Designing a nanobody against 5-deoxy-glucuronate isomerase

The target is 5-deoxy-glucuronate isomerase from Bacillota: MTRIRQDQLFAYGYNPITTMDEAEQNTMMDFGILRLAKDQVEVDEDPKERAYLLVQGEVSFEWEGNKETARRKSCFDENPWVLHVPQGVKVKITGLAETELCVTKTTNDRSFPTKLYTAEECVSEERGKGTMRETSTRIVRTAFDYSNASYSNLVVGEVIDYPGKWSSYPPHYHPQPEIYFYKFNPENGYGFCELGDEVVKLKNNDTVKILDNVTHPQTTAPGYAMYYVWIIRHLDGNPYITPTFVPEHLWVTEPDAKIWPDKD

The starting nanobody, numbered sequentially like the target: QVQLVESGGGLVQSGDSLRLSCTASGRILSSFNLGWYRQAPGKRRELVADINTLGRTNYADSVKGRFTISRDNTKDTVYLQMNSLKPEDTAVYYCNAYYSRLDDFYWGKGTQVTVSS

Folding the sequences together gives this model.
Amino acid sequence: MTRIRQDQLFAYGYNPITTMDEAEQNTMMDFGILRLAKDQVEVDEDPKERAYLLVQGEVSFEWEGNKETARRKSCFDENPWVLHVPQGVKVKITGLAETELCVTKTTNDRSFPTKLYTAEECVSEERGKGTMRETSTRIVRTAFDYSNASYSNLVVGEVIDYPGKWSSYPPHYHPQPEIYFYKFNPENGYGFCELGDEVVKLKNNDTVKILDNVTHPQTTAPGYAMYYVWIIRHLDGNPYITPTFVPEHLWVTEPDAKIWPDKD
Amino acid sequence: QVQLVESGGGLVQSGDSLRLSCTASGRILSSFNLGWYRQAPGKRRELVADINTLGRTNYADSVKGRFTISRDNTKDTVYLQMNSLKPEDTAVYYCNAYYSRLDDFYWGKGTQVTVSS
């Protein structure tokens, strides 16, 4: 199932959503939600590359004798904190308040330094300005990608799609597997994601797998902002750099594009 | 702002070769993805070839084995070598540069390629 619905609150502790052991529709990633109550502790020494993205709450990260705290009131209003570790690094995570994190793991034999990407480093940037009457302008926050972490097998970032607007547009595809994880504001919001010729409805806490070069443009309903974490697994010899755009729809990016009701 | 200027188009015979060039008026940063698109009369624009910042290439099936895209970042130029041209290759050829961080798309004005039988 490429759209995974979460109908109930996540349980305290780790809630797996995808695994690297899946027989079909395998993203090459373990992805899940870690929910922590105040004072609850999670220790993770899984022999995999890992990324811990704070969605909301307050948390203490401990690794290799370091201890850092991170607080995030809202994934819409504040930039993320992301702890990124190579295989073999033990991480202790303590909830300092009710807390939710995205946890992504994958294989990677390379050594690299652990880094805590702070909210100050993961700046919000507007993408898509100046085209399409701003109907696909959105906020993007990248913790890391190939340009600043070429040793990683992951790309980790977030997007805020403004109410009624499109994201992941113009339509495009790539061979690298991708995961989207969604929040809406207000939380009863909804949207839609195209997956090739199919359309799936999106709700708060849904996950979507993007596989097999499928196109994946998406939109959110009027009145509802849509947040999603996006995570891409690089392929050996073919890291994710940019997608391939569907040429039929690229005309909307031309400076002279005439979009109804434009006049000559 | 980046402006793209294509050159090298013209009228040729079936079986001939042409080389298209596209030069930026400014610098094409190493983080730009570059491509060639074409549009024949009465048809929608289609991808011919692209090349990413690491040099990985992608080709439309209709041109694979006959066309080669390359880039020279020191000259801010992308090339399309077109061999074994066919009348079906007749189109206006457009250069494209894409900067993914901001979703900035840049297009040239195009150069005409006409292949007679």
């Amino acid at each position: 199932m490429t759209r995974i619905r979460q109908d109930q609150l996540f349980a305290y502790g780790y809630n797996p959503i995808t695994t690297m052991d899946e027989a079909e529709q395998n993203t090459m990633m373990d992805f899940g939600i870690l929910r922590l109550a105040k004072d609850q502790v999670e220790v993770d020494e899984d022999p995999k590359e890992r990324a811990y993205l704070l969605v909301q709450g307050e948390v203490s990260f401990e690794w290799e004798g370091n201890k850092e705290t991170a607080r995030r009131k809202s994934c819409f209003d504040e930039n993320p904190w992301v702890l990124h570790v190579p295989q073999g690094v033990k991480v202790k995570i303590t909830g300092l308040a009710e807390t939710e994190l995205c946890v992504t793991k994958t294989t990677n034999d390379r050594s690299f330094p652990t880094k805590l990407y702070t909210a100050e480093e993961c700046v919000s940037e507007e993408r898509g300005k100046g085209t399409m009457r701003e109907t696909s302008t959105r906020i993007v926050r990248t913790a890391f990608d190939y340009s600043n972490a070429s040793y990683s097998n992951l790309v980790v970032g977030e997007v805020i799609d403004y109410p009624g607007k499109w994201s992941s547009y113009p339509p495009h595809y790539h061979p690298q597997p991708e995961i989207y994880f969604y929040k809406f504001n207000p939380e009863n919001g909804y949207g839609f994601c195209e997956l090739g010729d199919e359309v799936v409805k999106l709700k708060n806490n849904d996950t979507v797998k993007i596989l097999d070069n499928v196109t994946h443009p998406q939109t959110t309903a009027p009145g509802y902002a849509m947040y999603y974490v996006w995570i891409i697994r690089h392929l050996d010899g073919n890291p994710y750099i940019t997608p391939t755009f569907v040429p039929e729809h690229l005309w909307v990016t031309e400076p002279d594009a005439k979009i109804w009701p434009d006049k000559d | 702002q980046v402006q793209l200027v294509e050159s090298g188009g013209g009228l040729v015979q079936s079986g001939d070769s042409l080389r298209l060039s596209c030069t930026a008026s400014g610098r094409i940063l190493s983080s730009f993805n570059l491509g060639w698109y074409r549009q024949a009369p009465g048809k929608r624009r289609e991808l011919v070839a692209d090349i990413n910042t690491l040099g990985r290439t992608n080709y439309a099936d209709s041109v694979k084995g006959r066309f080669t895209i390359s880039r020279d970042n020191t000259k801010d130029t992308v090339y399309l070598q077109m061999n074994s041209l066919k009348p079906e290759d007749t189109a206006v050829y457009y250069c494209n540069a894409y900067y993914s961080r901001l979703d900035d798309f840049y297009w040239g004005k195009g150069t005409q390629v006409t292949v007679s039988s």

All structures and outcomes here were computed, not measured, and real binding may differ.

The first step was R101→W + L102→T + D103→V in the nanobody's CDR3. R101 had formed a salt bridge with target E125, L102 a backbone hydrogen bond with target G128, and D103 a salt bridge with target R138. Against the starting baseline, predicted binding was far inferior. The model could not place the variant reliably. Removing both charge pairs was a plausible cause, though the swaps could not be separated.

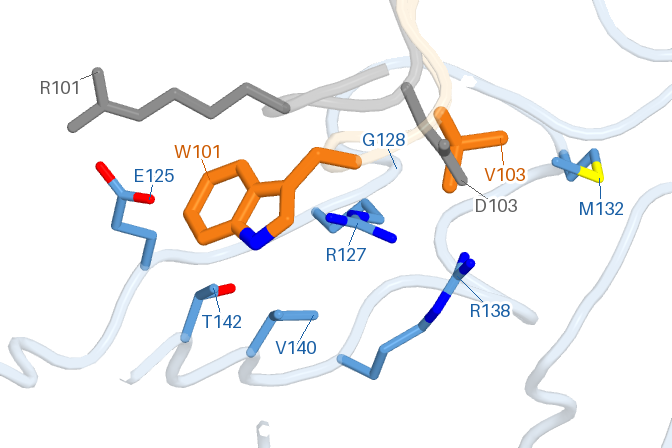
R101→W and D103→V overlaid on the starting pose near target E125, R127 and R138, with old side chains gray, new ones orange and target residues blue. Throughout, dashed lines are the polar contacts of just the one model drawn; only those that persist from model to model count as bonds in the text.

Next came N33→S + N58→K. In CDR1, N33 had rested against target T242, while N58 in CDR2 only grazed target T244. The variant was predicted to outperform the baseline, and replaced it. S33 hydrogen-bonded to T242 and K58 to T244, although binder L54 lost touch with target P239. A small hydroxyl and a long amine apparently suited these threonines.

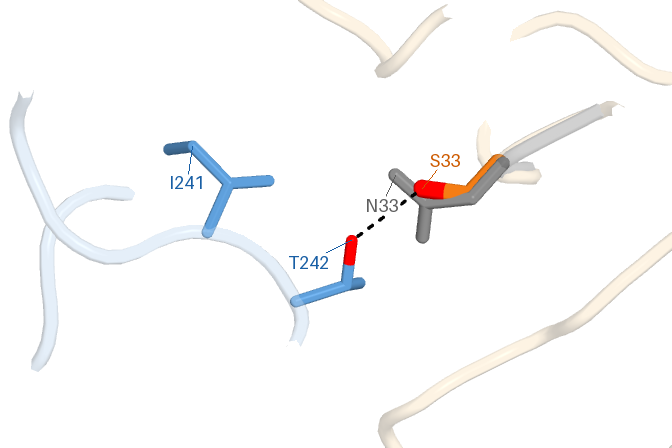
N33→S beside target I241 and T242.

Step three was S100→M + L102→G. The old CDR3 residues had hydrogen-bonded to target R127 and G128, respectively, through backbone atoms. The result: essentially no change in predicted binding, so the baseline stayed. Both bonds survived and M100 settled against target Y240 and T242, but binder R101 lost its packing on target E125. Gains and losses may have cancelled.

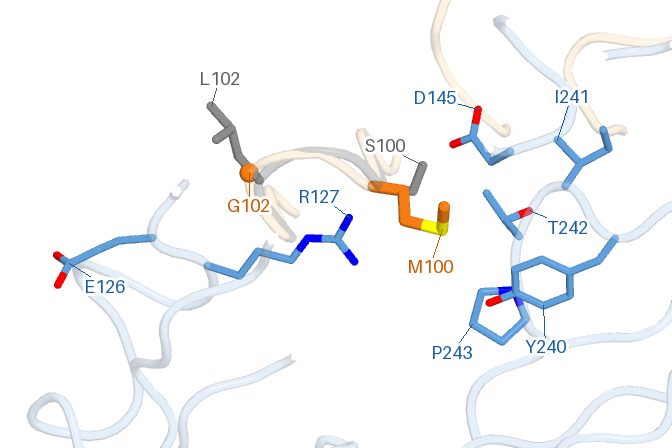
S100→M and L102→G near target R127, Y240 and T242.

Step four changed CDR2 with N52→D + L54→F + R56→F. N52 had brushed target I241 and T242, L54 had leaned on target Y146 and I241, and R56 had hydrogen-bonded to target G237 and N238. Modelled binding proved superior, making this the baseline. On the target, D52 packed against I241, F54 added S147, and F56 lay on Y146 and P239. Binder K58 gained a bond to the T242 backbone, while S33 lost its packing there. Aromatic rings probably suited this largely nonpolar patch better than the arginine's hydrogen bonds had.

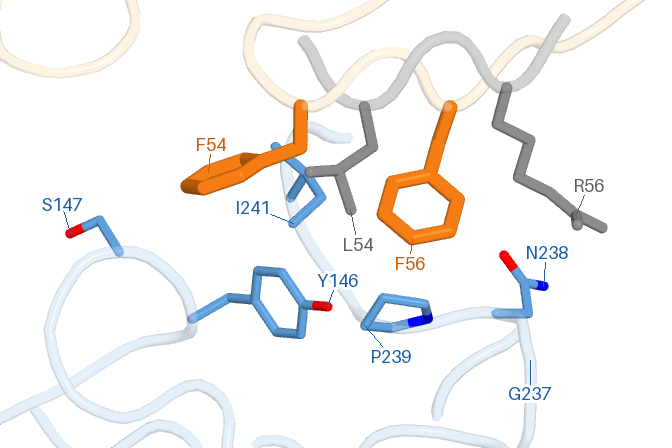
L54→F and R56→F near target Y146, S147, P239 and I241.

Step five, R101→W + D103→T, replaced the residues paired with target E125 and R138 while keeping L102. The baseline was expected to remain the better binder by far. No dependable pose emerged. So the first step's result had not required the swap at 102, which pointed toward one or both charged residues.

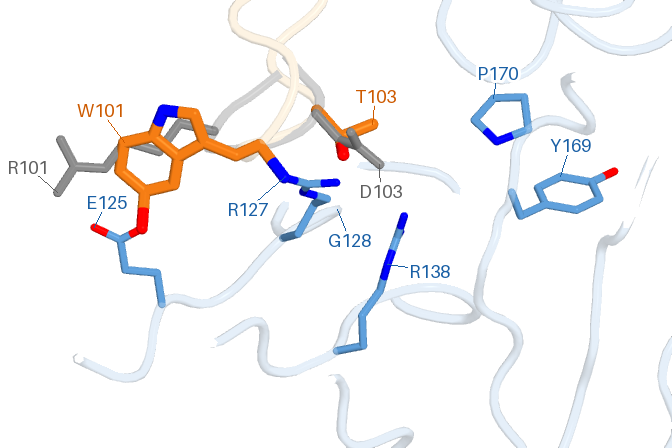
R101→W and D103→T near target E125, R127 and R138.

Then came L102→E + D103→G. L102 had bonded to the target G128 backbone, and D103 had lain against target R127 while pairing with R138. The prediction: a worse binder, which was dropped. E102 kept the backbone bond, but G103 made only glancing contact, and binder R101 lost its hydrogen bond to R127. The missing salt bridge or the new acid near target E126 could have been responsible.

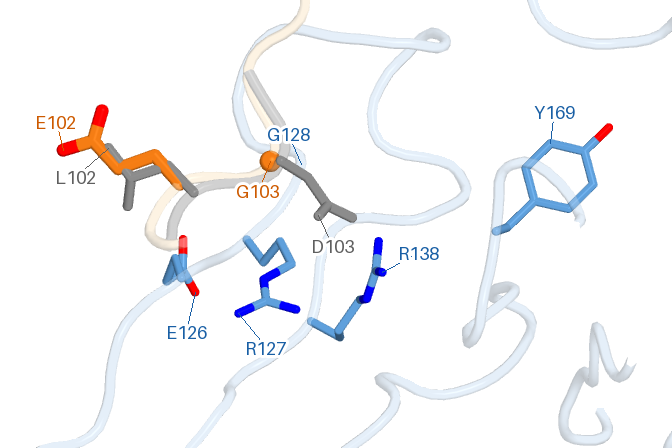
L102→E and D103→G near target E126, R127, G128 and R138.

Step seven combined L34→V in CDR1 with S100→M + D103→G + D104→L in CDR3. L34 had made no lasting target contact, S100 had bonded to target R127, D103 had paired with target R138, and D104 had skimmed target K129. Computed binding came out superior, and all four swaps entered the baseline. M100 added packing on target Y240 and T242, and binder S33 regained its packing on T242. V34 stayed off the target, and G103 and L104 hardly reached it. The R138 salt bridge was evidently dispensable here. Since M100 and G103 had each appeared earlier without a gain, the contacts did not fully explain this one.

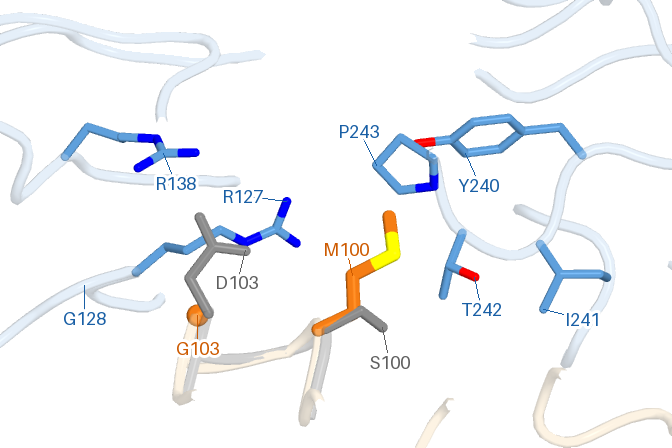
S100→M and D103→G near target R127, R138, Y240 and T242.

Step eight was F56→Y + Y98→F. F56 now sat on target P239, and Y98 in CDR3 on target F245. The variant was predicted roughly to match the baseline, which was retained. Both rings kept their partners, and F98 also reached target T242. The hydroxyl seemed to matter little at either position.

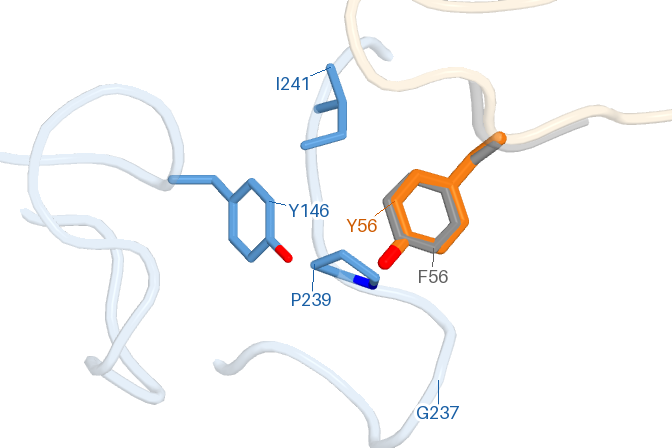
F56→Y near target Y146, P239 and I241.

Next was F54→L + F105→L. F54 had covered target Y146, S147 and I241, while F105 in CDR3 had nestled among target P170, F245, L250 and T253. The forecast: a much worse binder. L54 no longer reached S147, and L105 lost L250. Leucine kept the hydrophobic character but probably filled these sites less well than a ring.

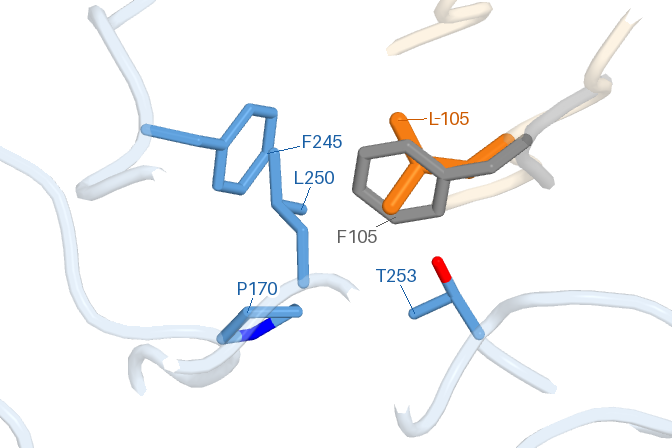
F105→L among target P170, F245, L250 and T253.

Step ten was K58→L + Y98→N + M100→E + R101→N. K58 had bonded to target T242 and T244, Y98 had packed on target F245, M100 on target Y240 and T242, and R101 had paired with target E125. Predicted binding fell far below the baseline's, with no trustworthy pose. Hydrogen bonding, nonpolar packing and a charge pair were all disturbed, so no single swap could be blamed.

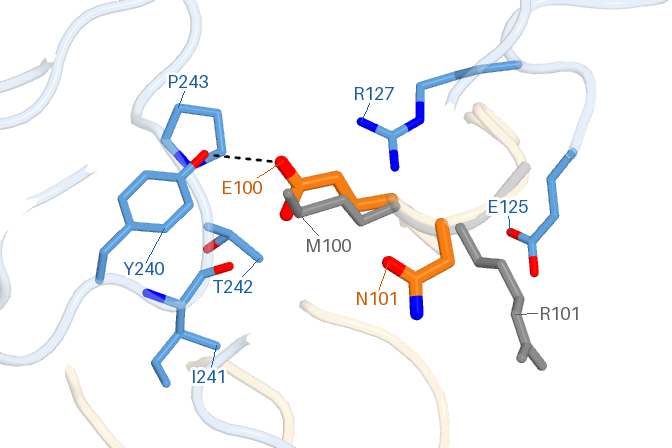
M100→E and R101→N near target E125, R127, Y240 and T242.

Step eleven tried D50→N + F54→L + M100→Q + G103→Q. D50 in CDR2 had no stable target contact, and G103 had only a faint one. F54 had covered target Y146, S147 and I241, and M100 target Y240 and T242. The baseline was expected to stay the better binder. Q100 bonded to the target I241 backbone, and Q103 to target R138 and the Y169 backbone, but packing on S147 and Y240 disappeared. The new hydrogen bonds may not have repaid that loss and the cost of shedding water.

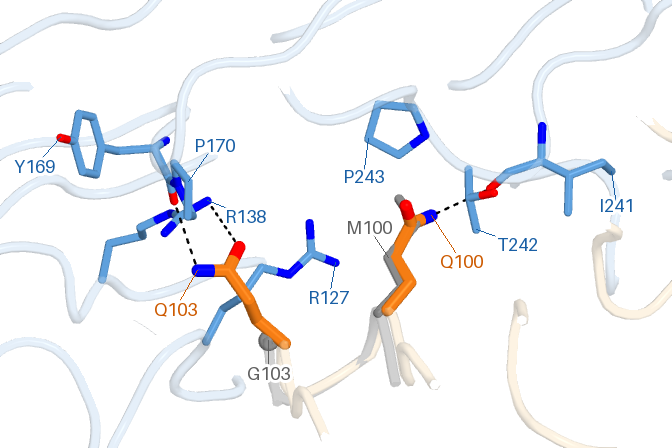
M100→Q and G103→Q near target R138, Y169, I241 and T242.

Then came S33→Q + F54→W + F105→Q. S33 had bonded to target T242, F54 had occupied the target's Y146 patch, and F105 its site between P170 and L250. In the model: a worse binder. Q33 added a bond to the target P243 backbone, but W54 lost target S147 and Q105 kept only target T253. A polar amide likely suited that hydrophobic site poorly, although the drop was smaller than in the step containing L105.

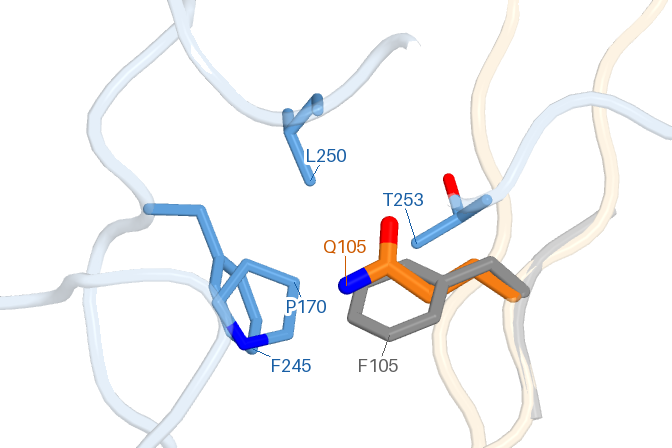
F105→Q near target P170, F245, L250 and T253.

Step thirteen was R101→Q + F105→L, replacing the partner of target E125 and the ring against target P170, F245, L250 and T253. Computed binding was far inferior to the baseline's. Q101 still hydrogen-bonded to E125 but could not form a salt bridge, and L105 lost P170 and L250. Two anchors had probably weakened together.

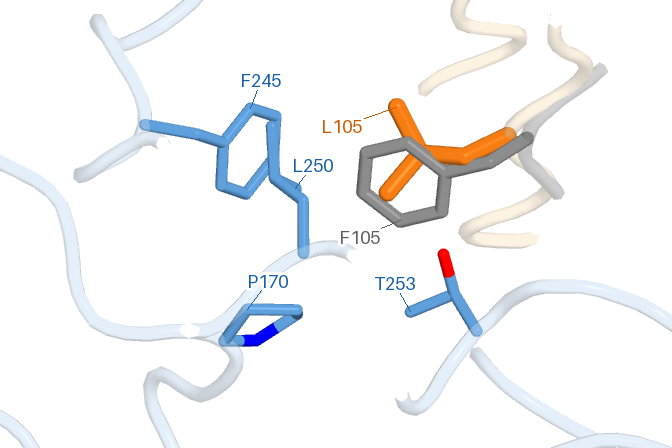
L105 from the F105→L swap, with target P170, F245, L250 and T253.

Step fourteen was Y98→W + G103→D. Y98 had rested on target F245, and G103 had lightly touched target R127, G128 and T131. The baseline was predicted to remain the better binder. W98 spread onto target T242 and P243, binder K58 gained a bond to the P243 backbone, and D103 restored the salt bridge to target R138. However, binder M100 lost its packing on T242, and R101 on target E125. The larger side chains may have nudged CDR3 out of position.

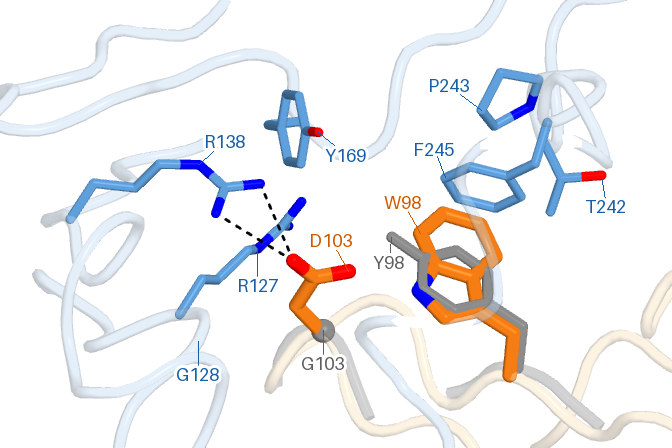
Y98→W and G103→D near target R127, R138, P243 and F245.

The best design overall came from step seven, with far better predicted binding than the start and a confidently modelled interface. It carried N33→S + L34→V + N52→D + L54→F + R56→F + N58→K + S100→M + D103→G + D104→L.

Its sequence: QVQLVESGGGLVQSGDSLRLSCTASGRILSSFSVGWYRQAPGKRRELVADIDTFGFTKYADSVKGRFTISRDNTKDTVYLQMNSLKPEDTAVYYCNAYYMRLGLFYWGKGTQVTVSS

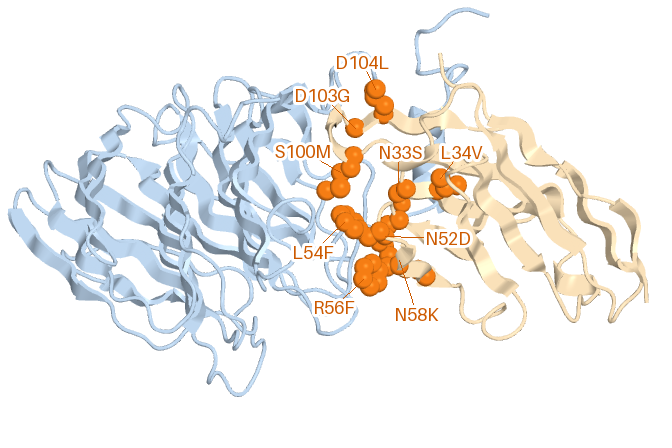
The whole final complex, with the target pale blue, the nanobody pale orange and side chains changed from the start as orange spheres.

The predictions favored aromatic rings on the target's nonpolar patches: binder F54 on Y146 and I241, F or Y at 56 on P239, Y or F at 98 on F245, and F105 between P170 and L250. They also favored binder R101 opposite target E125, and S33 and K58 as hydrogen-bond partners for target T242 and T244. Binder M100 covered target Y240, while position 102 bonded to target G128 through its backbone. The untested framework added Y37 and W107 on target L250, and salt bridges from R44 and R45 to target E248 and E254.

The predictions argued against replacing binder R101, F54 or F105, though each was only changed alongside other swaps. They also gave no reward for enlarging binder G103 to reach target R138, at least in the combinations tried, or for gaining polar contacts at the expense of packing.